# Side-chain swaps in a nanobody against inosine-5'-monophosphate dehydrogenase

The target is inosine-5'-monophosphate dehydrogenase from Bacillota.

Target sequence, possibly a single domain: MNIAFFLTPKKDVICLTPNATMRQALERMEYHRYTAVPIIDDEGRYVGTITEGDLLWMLKNTPDLNFKNTSKILLKDIPRHMDNKAVSINANIEDLISISVNQNFLPVIDDQNVFIGIIKRSDIINYCYNSMFKCLEANNT

Starting nanobody, numbered sequentially along the chain: QLQLVESGGGLVQAGGSMRLSCAASRNIGHMMVGWHRQAPGKQRELVAKIIGEVLSYADSVKGRFTISRDNTKNTVYLQMNSLKVEDTAVYYCAAISGGSMKRYWGQGTQVTVSS

This is the structural model for those sequences.
Amino acid sequence: MNIAFFLTPKKDVICLTPNATMRQALERMEYHRYTAVPIIDDEGRYVGTITEGDLLWMLKNTPDLNFKNTSKILLKDIPRHMDNKAVSINANIEDLISISVNQNFLPVIDDQNVFIGIIKRSDIINYCYNSMFKCLEANNT
Amino acid sequence: QLQLVESGGGLVQAGGSMRLSCAASRNIGHMMVGWHRQAPGKQRELVAKIIGEVLSYADSVKGRFTISRDNTKNTVYLQMNSLKVEDTAVYYCAAISGGSMKRYWGQGTQVTVSS
């Protein structure tokens, strides 16, 4: 199965850069209701994933940081707990299923680590569901 | 790999001043950097840190201590003024790499404040 069928292409993905501010990340995540956003550098490479948890613990554990001065911190300055594991555009469906158990989306990269887009967990689930449903329908005829 | 080496500790009278330095083996300009301290029989506690353009201080040192860094020298400083006996501790430099949560520690430098 070609995983490109499941791809949400880069142009349709809300991304941030390492030079985006913590304020921009907070506003982007609030507006779009995202819990996690990919970070893409100026060369288009996947750097990592910033989460609401990363931002929350930064605020909690940093006296003198508050919502009024989050524009003074860049995403590259923020320690991240865990980046979403990326998959190759050449990966097979079994790799996607395994990784999607623990990630709400999978960054997709080429051989140069260039970000191509994402695959949502929901798209993998819908594919598996529809495949099972088609099998059940065939057996009933 | 990153190595951090503290210097500048020693004995000082209460009310005095002291500056600690932390030399890094490579560029730390994009890292969260800071100072922690551990008094005898106490847990290690955060003293001050730098994140981007934000300087953050523990309440017990606010107004007396100043953290700064010089990225051209890969060095972090802790200026300590109006020192108190309760500031006596081993002071550790720390740095955290963005993205990996890898934490680097120095070996520590003793600061002793006598009354």
């Amino acid at each position: 199965m070609n995983i490109a069928f499941f791809l949400t292409p880069k142009k349709d993905v809300i991304c941030l850069t390492p030079n985006a501010t913590m304020r921009q990340a907070l506003e982007r995540m609030e507006y779009h209701r995202y819990t996690a956003v990919p970070i893409i550098d100026d060369e288009g490479r996947y750097v990592g994933t910033i989460t609401e948890g990363d931002l929350l613990w930064m605020l909690k554990n940093t006296p003198d940081l508050n919502f009024k001065n989050t524009s003074k911190i860049l995403l590259k300055d923020i320690p991240r707990h865990m980046d979403n594991k990326a998959v190759s555009i050449n990966a097979n469906i079994e790799d996607l299923i395994s990784i999607s158990v623990n990630q709400n989306f999978l960054p997709v990269i080429d051989d140069q680590n260039v970000f191509i887009g994402i695959i949502k967990r929901s798209d993998i689930i819908n594919y598996c569901y529809n495949s099972m449903f088609k099998c059940l329908e065939a057996n009933n005829t | 790999q990153l190595q951090l080496v503290e210097s500048g500790g020693g004995l000082v009278q209460a009310g005095g001043s002291m500056r600690l330095s932390c030399a890094a083996s490579r560029n730390i300009g994009h890292m969260m950097v800071g100072w922690h301290r551990q008094a005898p029989g106490k847990q290690r506690e955060l003293v001050a840190k730098i994140i981007g353009e934000v300087l953050s201080y523990a309440d017990s040192v606010k107004g007396r201590f100043t953290i700064s860094r010089d990225n051209t020298k890969n060095t972090v400083y802790l200026q300590m003024n109006s020192l108190k006996v309760e500031d006596t501790a081993v002071y550790y430099c720390a740095a955290i790499s963005g993205g990996s949560m890898k934490r680097y520690w120095g070996q520590g430098t003793q600061v002793t404040v006598s009354s």

All structures and binding effects described here are computed predictions, not experimental measurements.

(1) The starting nanobody serves as the template until a mutant outranks it. Y57->N alters a CDR2 tyrosine whose backbone hydrogen-bonds to target D64. When introduced into this binder, the swap is predicted to impair binding. The mutant has no reliable pose, and the template stays. Asparagine could make the same backbone bond, so that contact does not explain the loss.

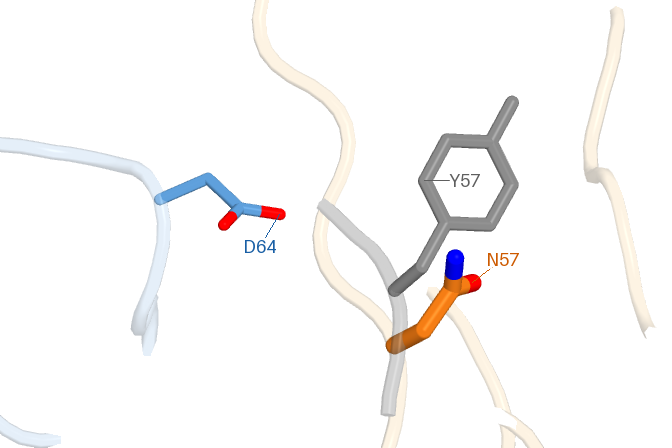
Y57->N beside target D64, with the old side chain gray, the new one orange and the target blue. Only one of the repeated predictions is pictured each time, with dashes for its possible hydrogen bonds; the text follows the consensus of the predictions, so the two can differ.

(2) S56->T adds a methyl group to a CDR2 serine that hydrogen-bonds to the backbone of target P63. Predicted target engagement is reduced, and the swap is dropped. Its contacts cannot be assigned with confidence. Threonine retains a hydroxyl, but its branching may turn that group away from its partner.

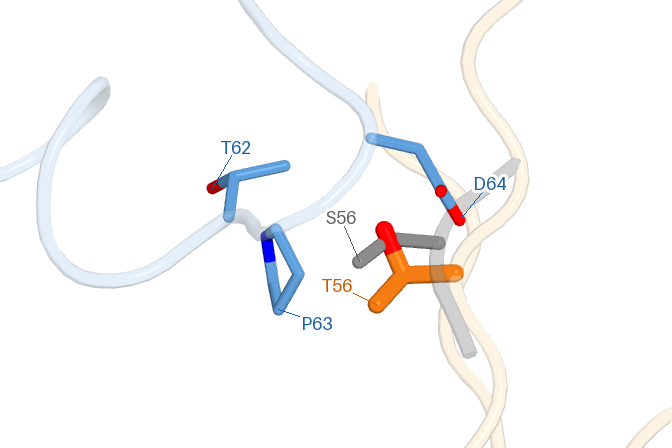
S56->T with target T62, P63 and D64.

(3) G52->R puts a long, positive side chain on a CDR2 glycine that grazes target K72 and D77. Given this swap, the binder is expected to bind worse, so G52 stays. No convincing complex emerges. Arginine could in principle pair with target D77, but there may be too little room for it.

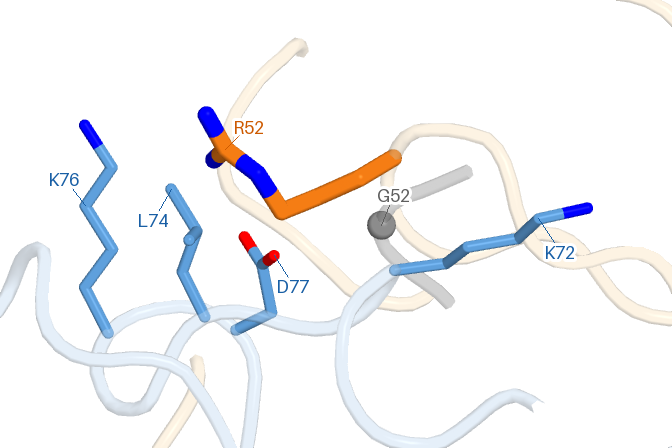
G52->R overlaid on the template's pose, with target K72, L74, K76 and D77.

(4) E53->Y replaces a CDR2 glutamate that rests against target K72 and shares a backbone-to-backbone hydrogen bond with it. Modelled binding worsens, and the template is unchanged. The mutant's placement is uncertain. A negative side chain plausibly suits the neighboring lysine better than a bulky, neutral ring does.

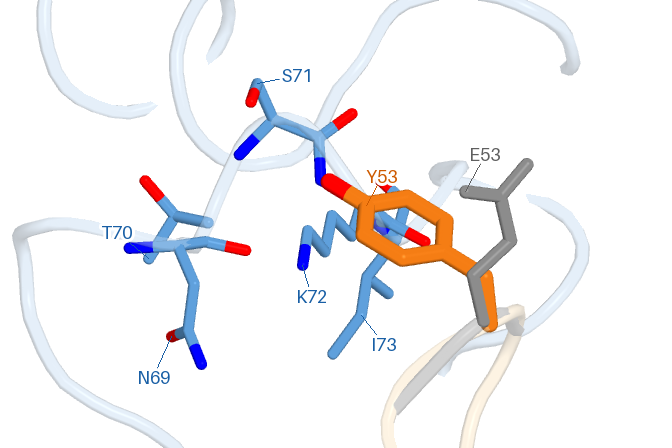
E53->Y overlaid on the template's pose, with target N69 through I73.

(5) G99->L enlarges a CDR3 glycine in marginal contact with target I78, P79, R80 and D83. In this binder, the swap has essentially no predicted effect and is not kept. L99 lies against target K76, and the backbones of binder G98 and L99 hydrogen-bond to target R80. Binder I51 reaches target I78, while binder M101 trades target P79 for D83. The gains and costs of this rearrangement apparently cancel.

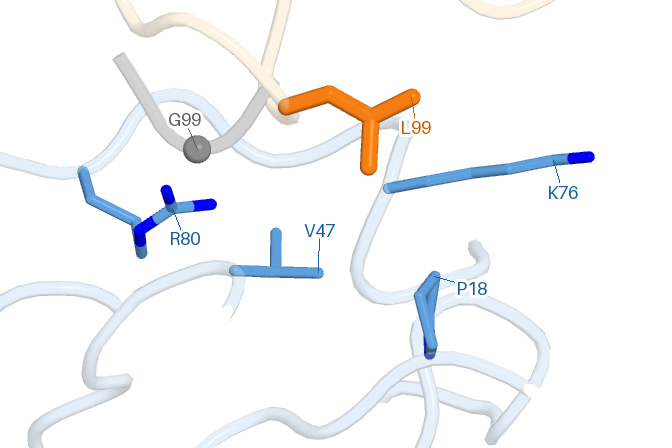
G99->L with the template overlaid on the mutant's pose, showing target P18, V47, K76 and R80.

(6) I51->E places a charge in CDR2, where isoleucine nestles against target M58, T62 and I73. Computed engagement falls relative to the template, which is retained. No dependable pose is found. A carboxylate would probably give up its surrounding water for little return on this largely nonpolar patch.

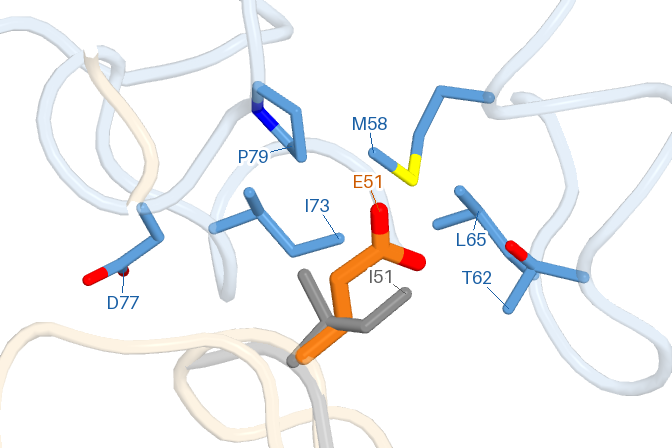
I51->E overlaid on the template's pose, with target residues including M58, T62 and I73.

(7) M101->P exchanges a flexible CDR3 methionine, lying along target P79, R80 and H81, for a compact ring. With this swap, the binder is expected to bind far better, and the mutant becomes the template. P101 keeps contact with target P79 and R80, and binder M32 in CDR1 now meets target M58. Proline restricts the backbone and may hold CDR3 in a shape that fits the target loop.

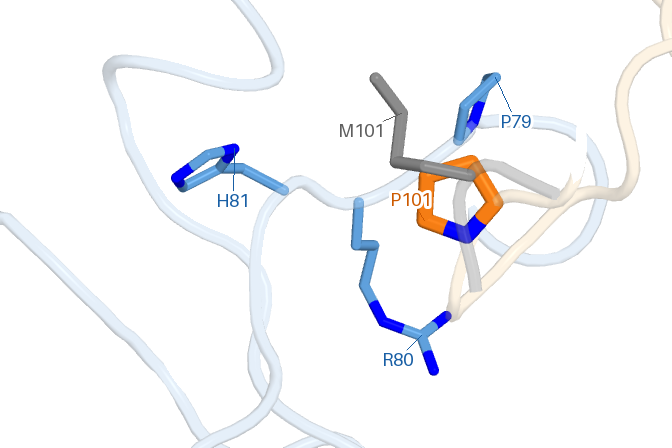
M101->P with target P79, R80 and H81.

(8) I51->M changes the CDR2 isoleucine, which now sits against target M58, I73 and D77. Predicted binding worsens sharply, so I51 stays. The mutant cannot be placed reliably. Because methionine is also nonpolar, the site seems to need isoleucine's compact, branched shape as well as its hydrophobicity.

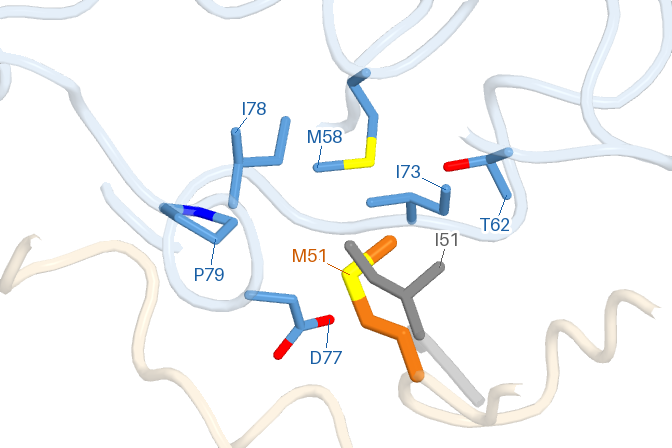
I51->M overlaid on the template's pose, with target residues including M58, I73 and D77.

(9) G29->A adds a methyl group to a CDR1 glycine that has no lasting contact with the target. Introduced into this binder, it improves predicted binding and joins P101 in the template. A29 makes no steady contact either, but its neighbor H30 gains a hydrogen bond to target D77. The benefit is probably indirect, with a less flexible loop positioning the histidine.

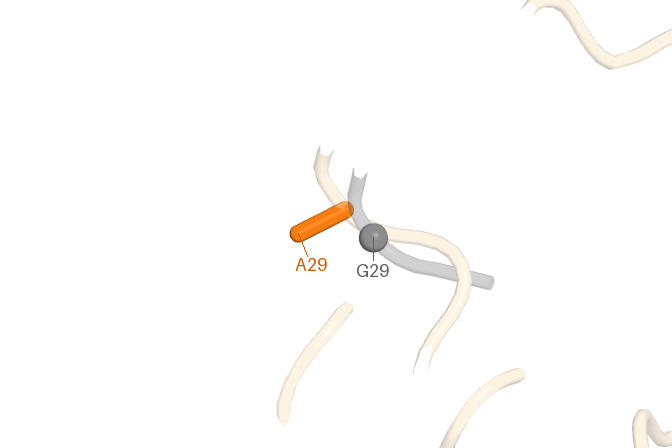
G29->A, with no target residue close enough to draw.

(10) I51->E is now made in the updated template, where the isoleucine contacts target M58, I73, D77 and I78. Modelled engagement is greatly reduced, and the swap is discarded. Again there is no trustworthy pose. Burying a charge among nonpolar side chains is the likely cost, perhaps compounded by repulsion from target D77.

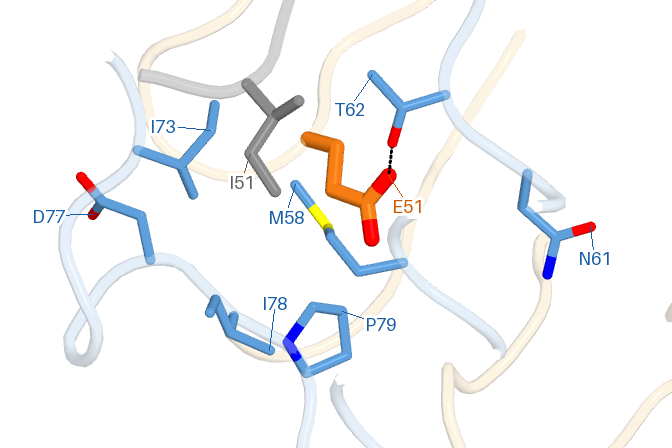
I51->E with target residues including M58, I73, D77 and I78.

(11) I51->Y substitutes an aromatic ring for the same isoleucine, seated against target M58, I73, D77 and I78. If given tyrosine here, the binder is expected to bind far worse, so the template stands. The new contacts are uncertain. Together with glutamate and methionine, tyrosine points to a site that closely matches isoleucine in size and shape.

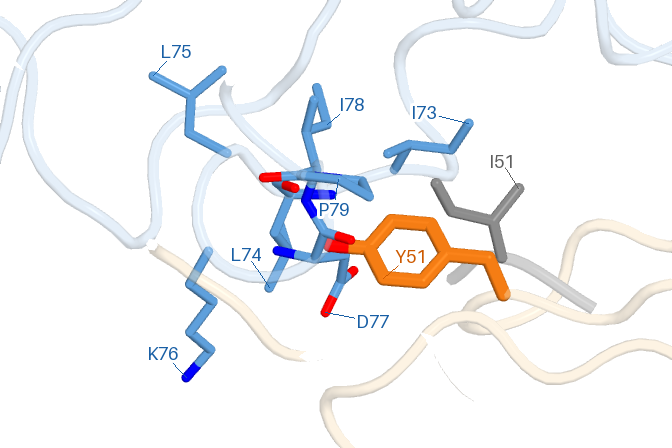
I51->Y overlaid on the template's pose, with target I73 through P79.

(12) S100->Y enlarges a CDR3 serine that only brushes target R80. Predicted binding holds, and the template keeps serine. Tyrosine can stack against arginine, but Y100 likewise makes only glancing contact with target R80. The side chain at this position appears to contribute little.

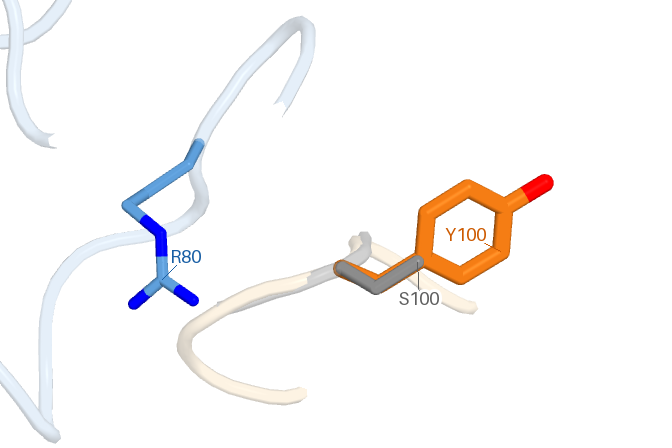
S100->Y beside target R80.

(13) G52->T puts a small, branched residue in place of the CDR2 glycine that skims target K72 and D77. In this binder, the swap is predicted to impair binding severely and is not adopted. No clear binding mode results. Since threonine and arginine both fare poorly, the loop may need the clearance or the unusual backbone angles that glycine allows.

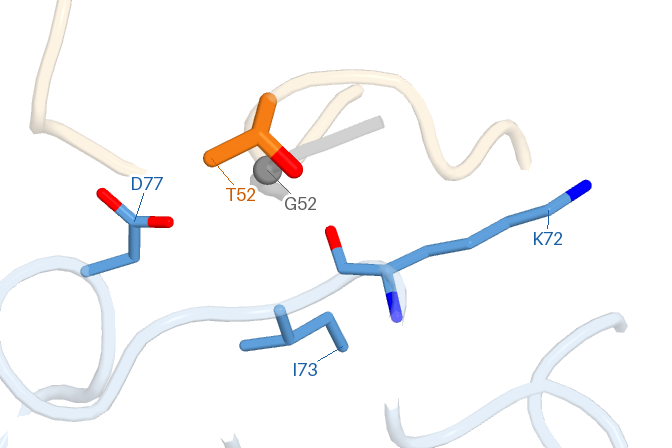
G52->T overlaid on the template's pose, with target K72, I73 and D77.

(14) S97->R brings a positive charge to a CDR3 position in faint contact with target P79. Computed engagement is comparable to that of the template, which remains in place. R97 also scarcely reaches target P79, so its added length and charge seem to find no useful partner.

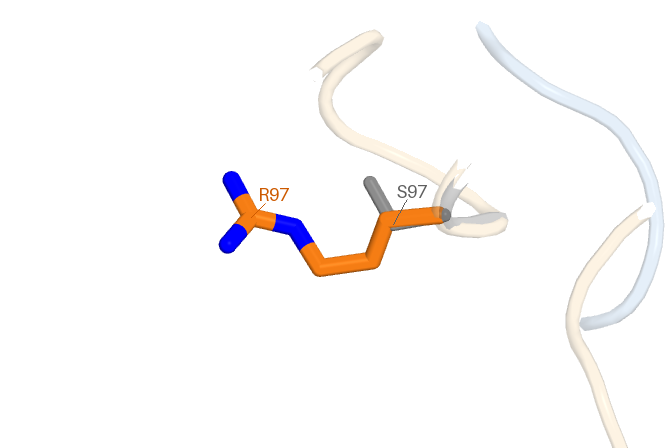
S97->R, with no target residue near enough to show.

(15) S97->P replaces the same serine, at the fringe of target P79, with a ring. Given proline, the binder is expected to bind better, and this mutant becomes the template. P97 itself still hardly meets the target. However, binder M32 gains contact with target P79, and binder P101 with target H81. A backbone-to-backbone hydrogen bond to target R80 shifts from binder G99 to S100. As arginine makes no difference here, proline probably acts by shaping the loop.

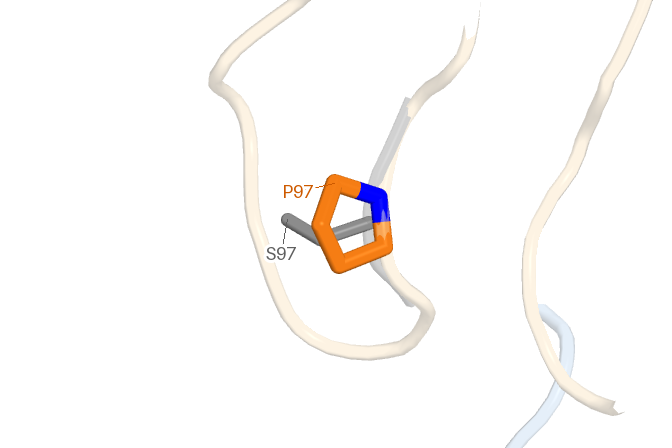
S97->P, with no target residue within drawing range.

(16) A29->E adds a negative charge in CDR1, where alanine now lightly touches target D77. Modelled binding is about the same, and A29 is retained. E29 stays just as peripheral to target D77. This fits the idea that position 29 benefits from losing glycine's flexibility more than from any particular side chain.

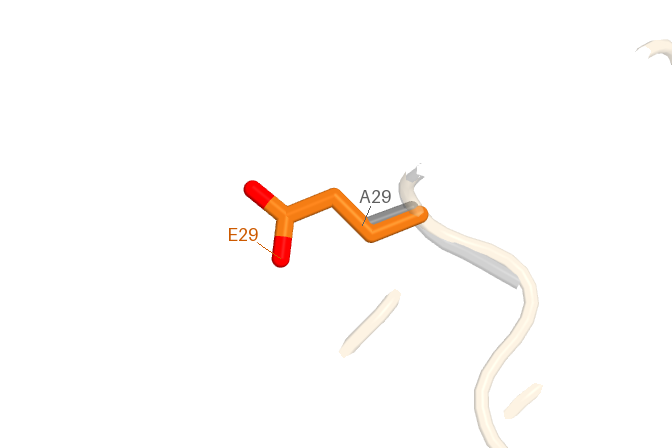
A29->E, with no target residue close enough to draw.

(17) L55->N substitutes a polar amide for a CDR2 leucine that grazes target D64. When introduced into this binder, it has no appreciable effect on predicted binding and is not carried forward. N55 remains at the edge of target D64, while binder S56 settles against target P63. The interface apparently depends little on a hydrophobic residue here.

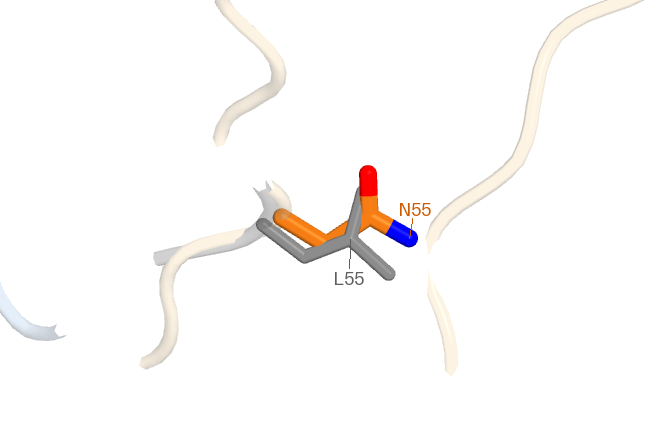
L55->N, with no target residue near enough to show.

The highest-ranked design is G29->A/S97->P/M101->P. It has a confidently modelled interface and is predicted to bind far better than the starting nanobody.

Final sequence: QLQLVESGGGLVQAGGSMRLSCAASRNIAHMMVGWHRQAPGKQRELVAKIIGEVLSYADSVKGRFTISRDNTKNTVYLQMNSLKVEDTAVYYCAAIPGGSPKRYWGQGTQVTVSS

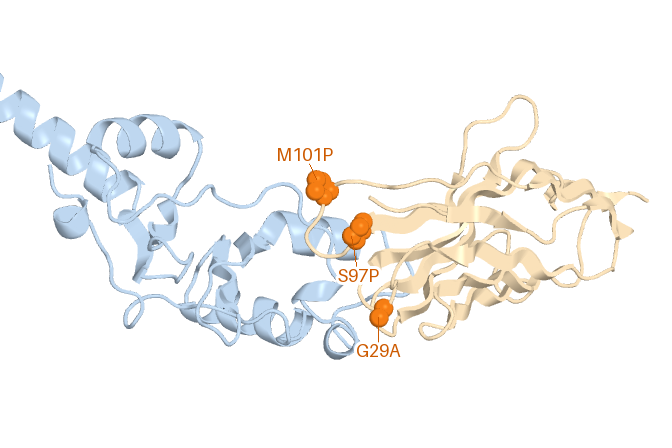
The final complex, with the target pale blue, the binder pale orange and the side chains from G29->A/S97->P/M101->P as orange spheres.

Against this target, the predictions favor a closely fitting CDR2. Binder I51 supplies a branched hydrophobic side chain against target M58, I73 and D77, and binder V54 covers target L65, K72 and I73. Polar contacts surround this patch: binder K49 bonds to target N61 and T62, binder E53 to target K72, and binder Y57 and K62 to target D64, the last through a salt bridge.

In the other loops, the predictions favor residues that restrain the backbone. With prolines at 97 and 101, the backbones of binder G99 and S100 pair with those of target I78 and R80, while binder I96 rests on target P79. Alanine or glutamate serves at 29, near binder H30, which bonds to target D77, and binder M32, which lies against target M58 and P79. Binder positions 55 and 100 tolerate the swaps tried. The predictions argue against charged, flexible or aromatic replacements for I51, against adding a side chain at G52, and against E53->Y, S56->T and Y57->N.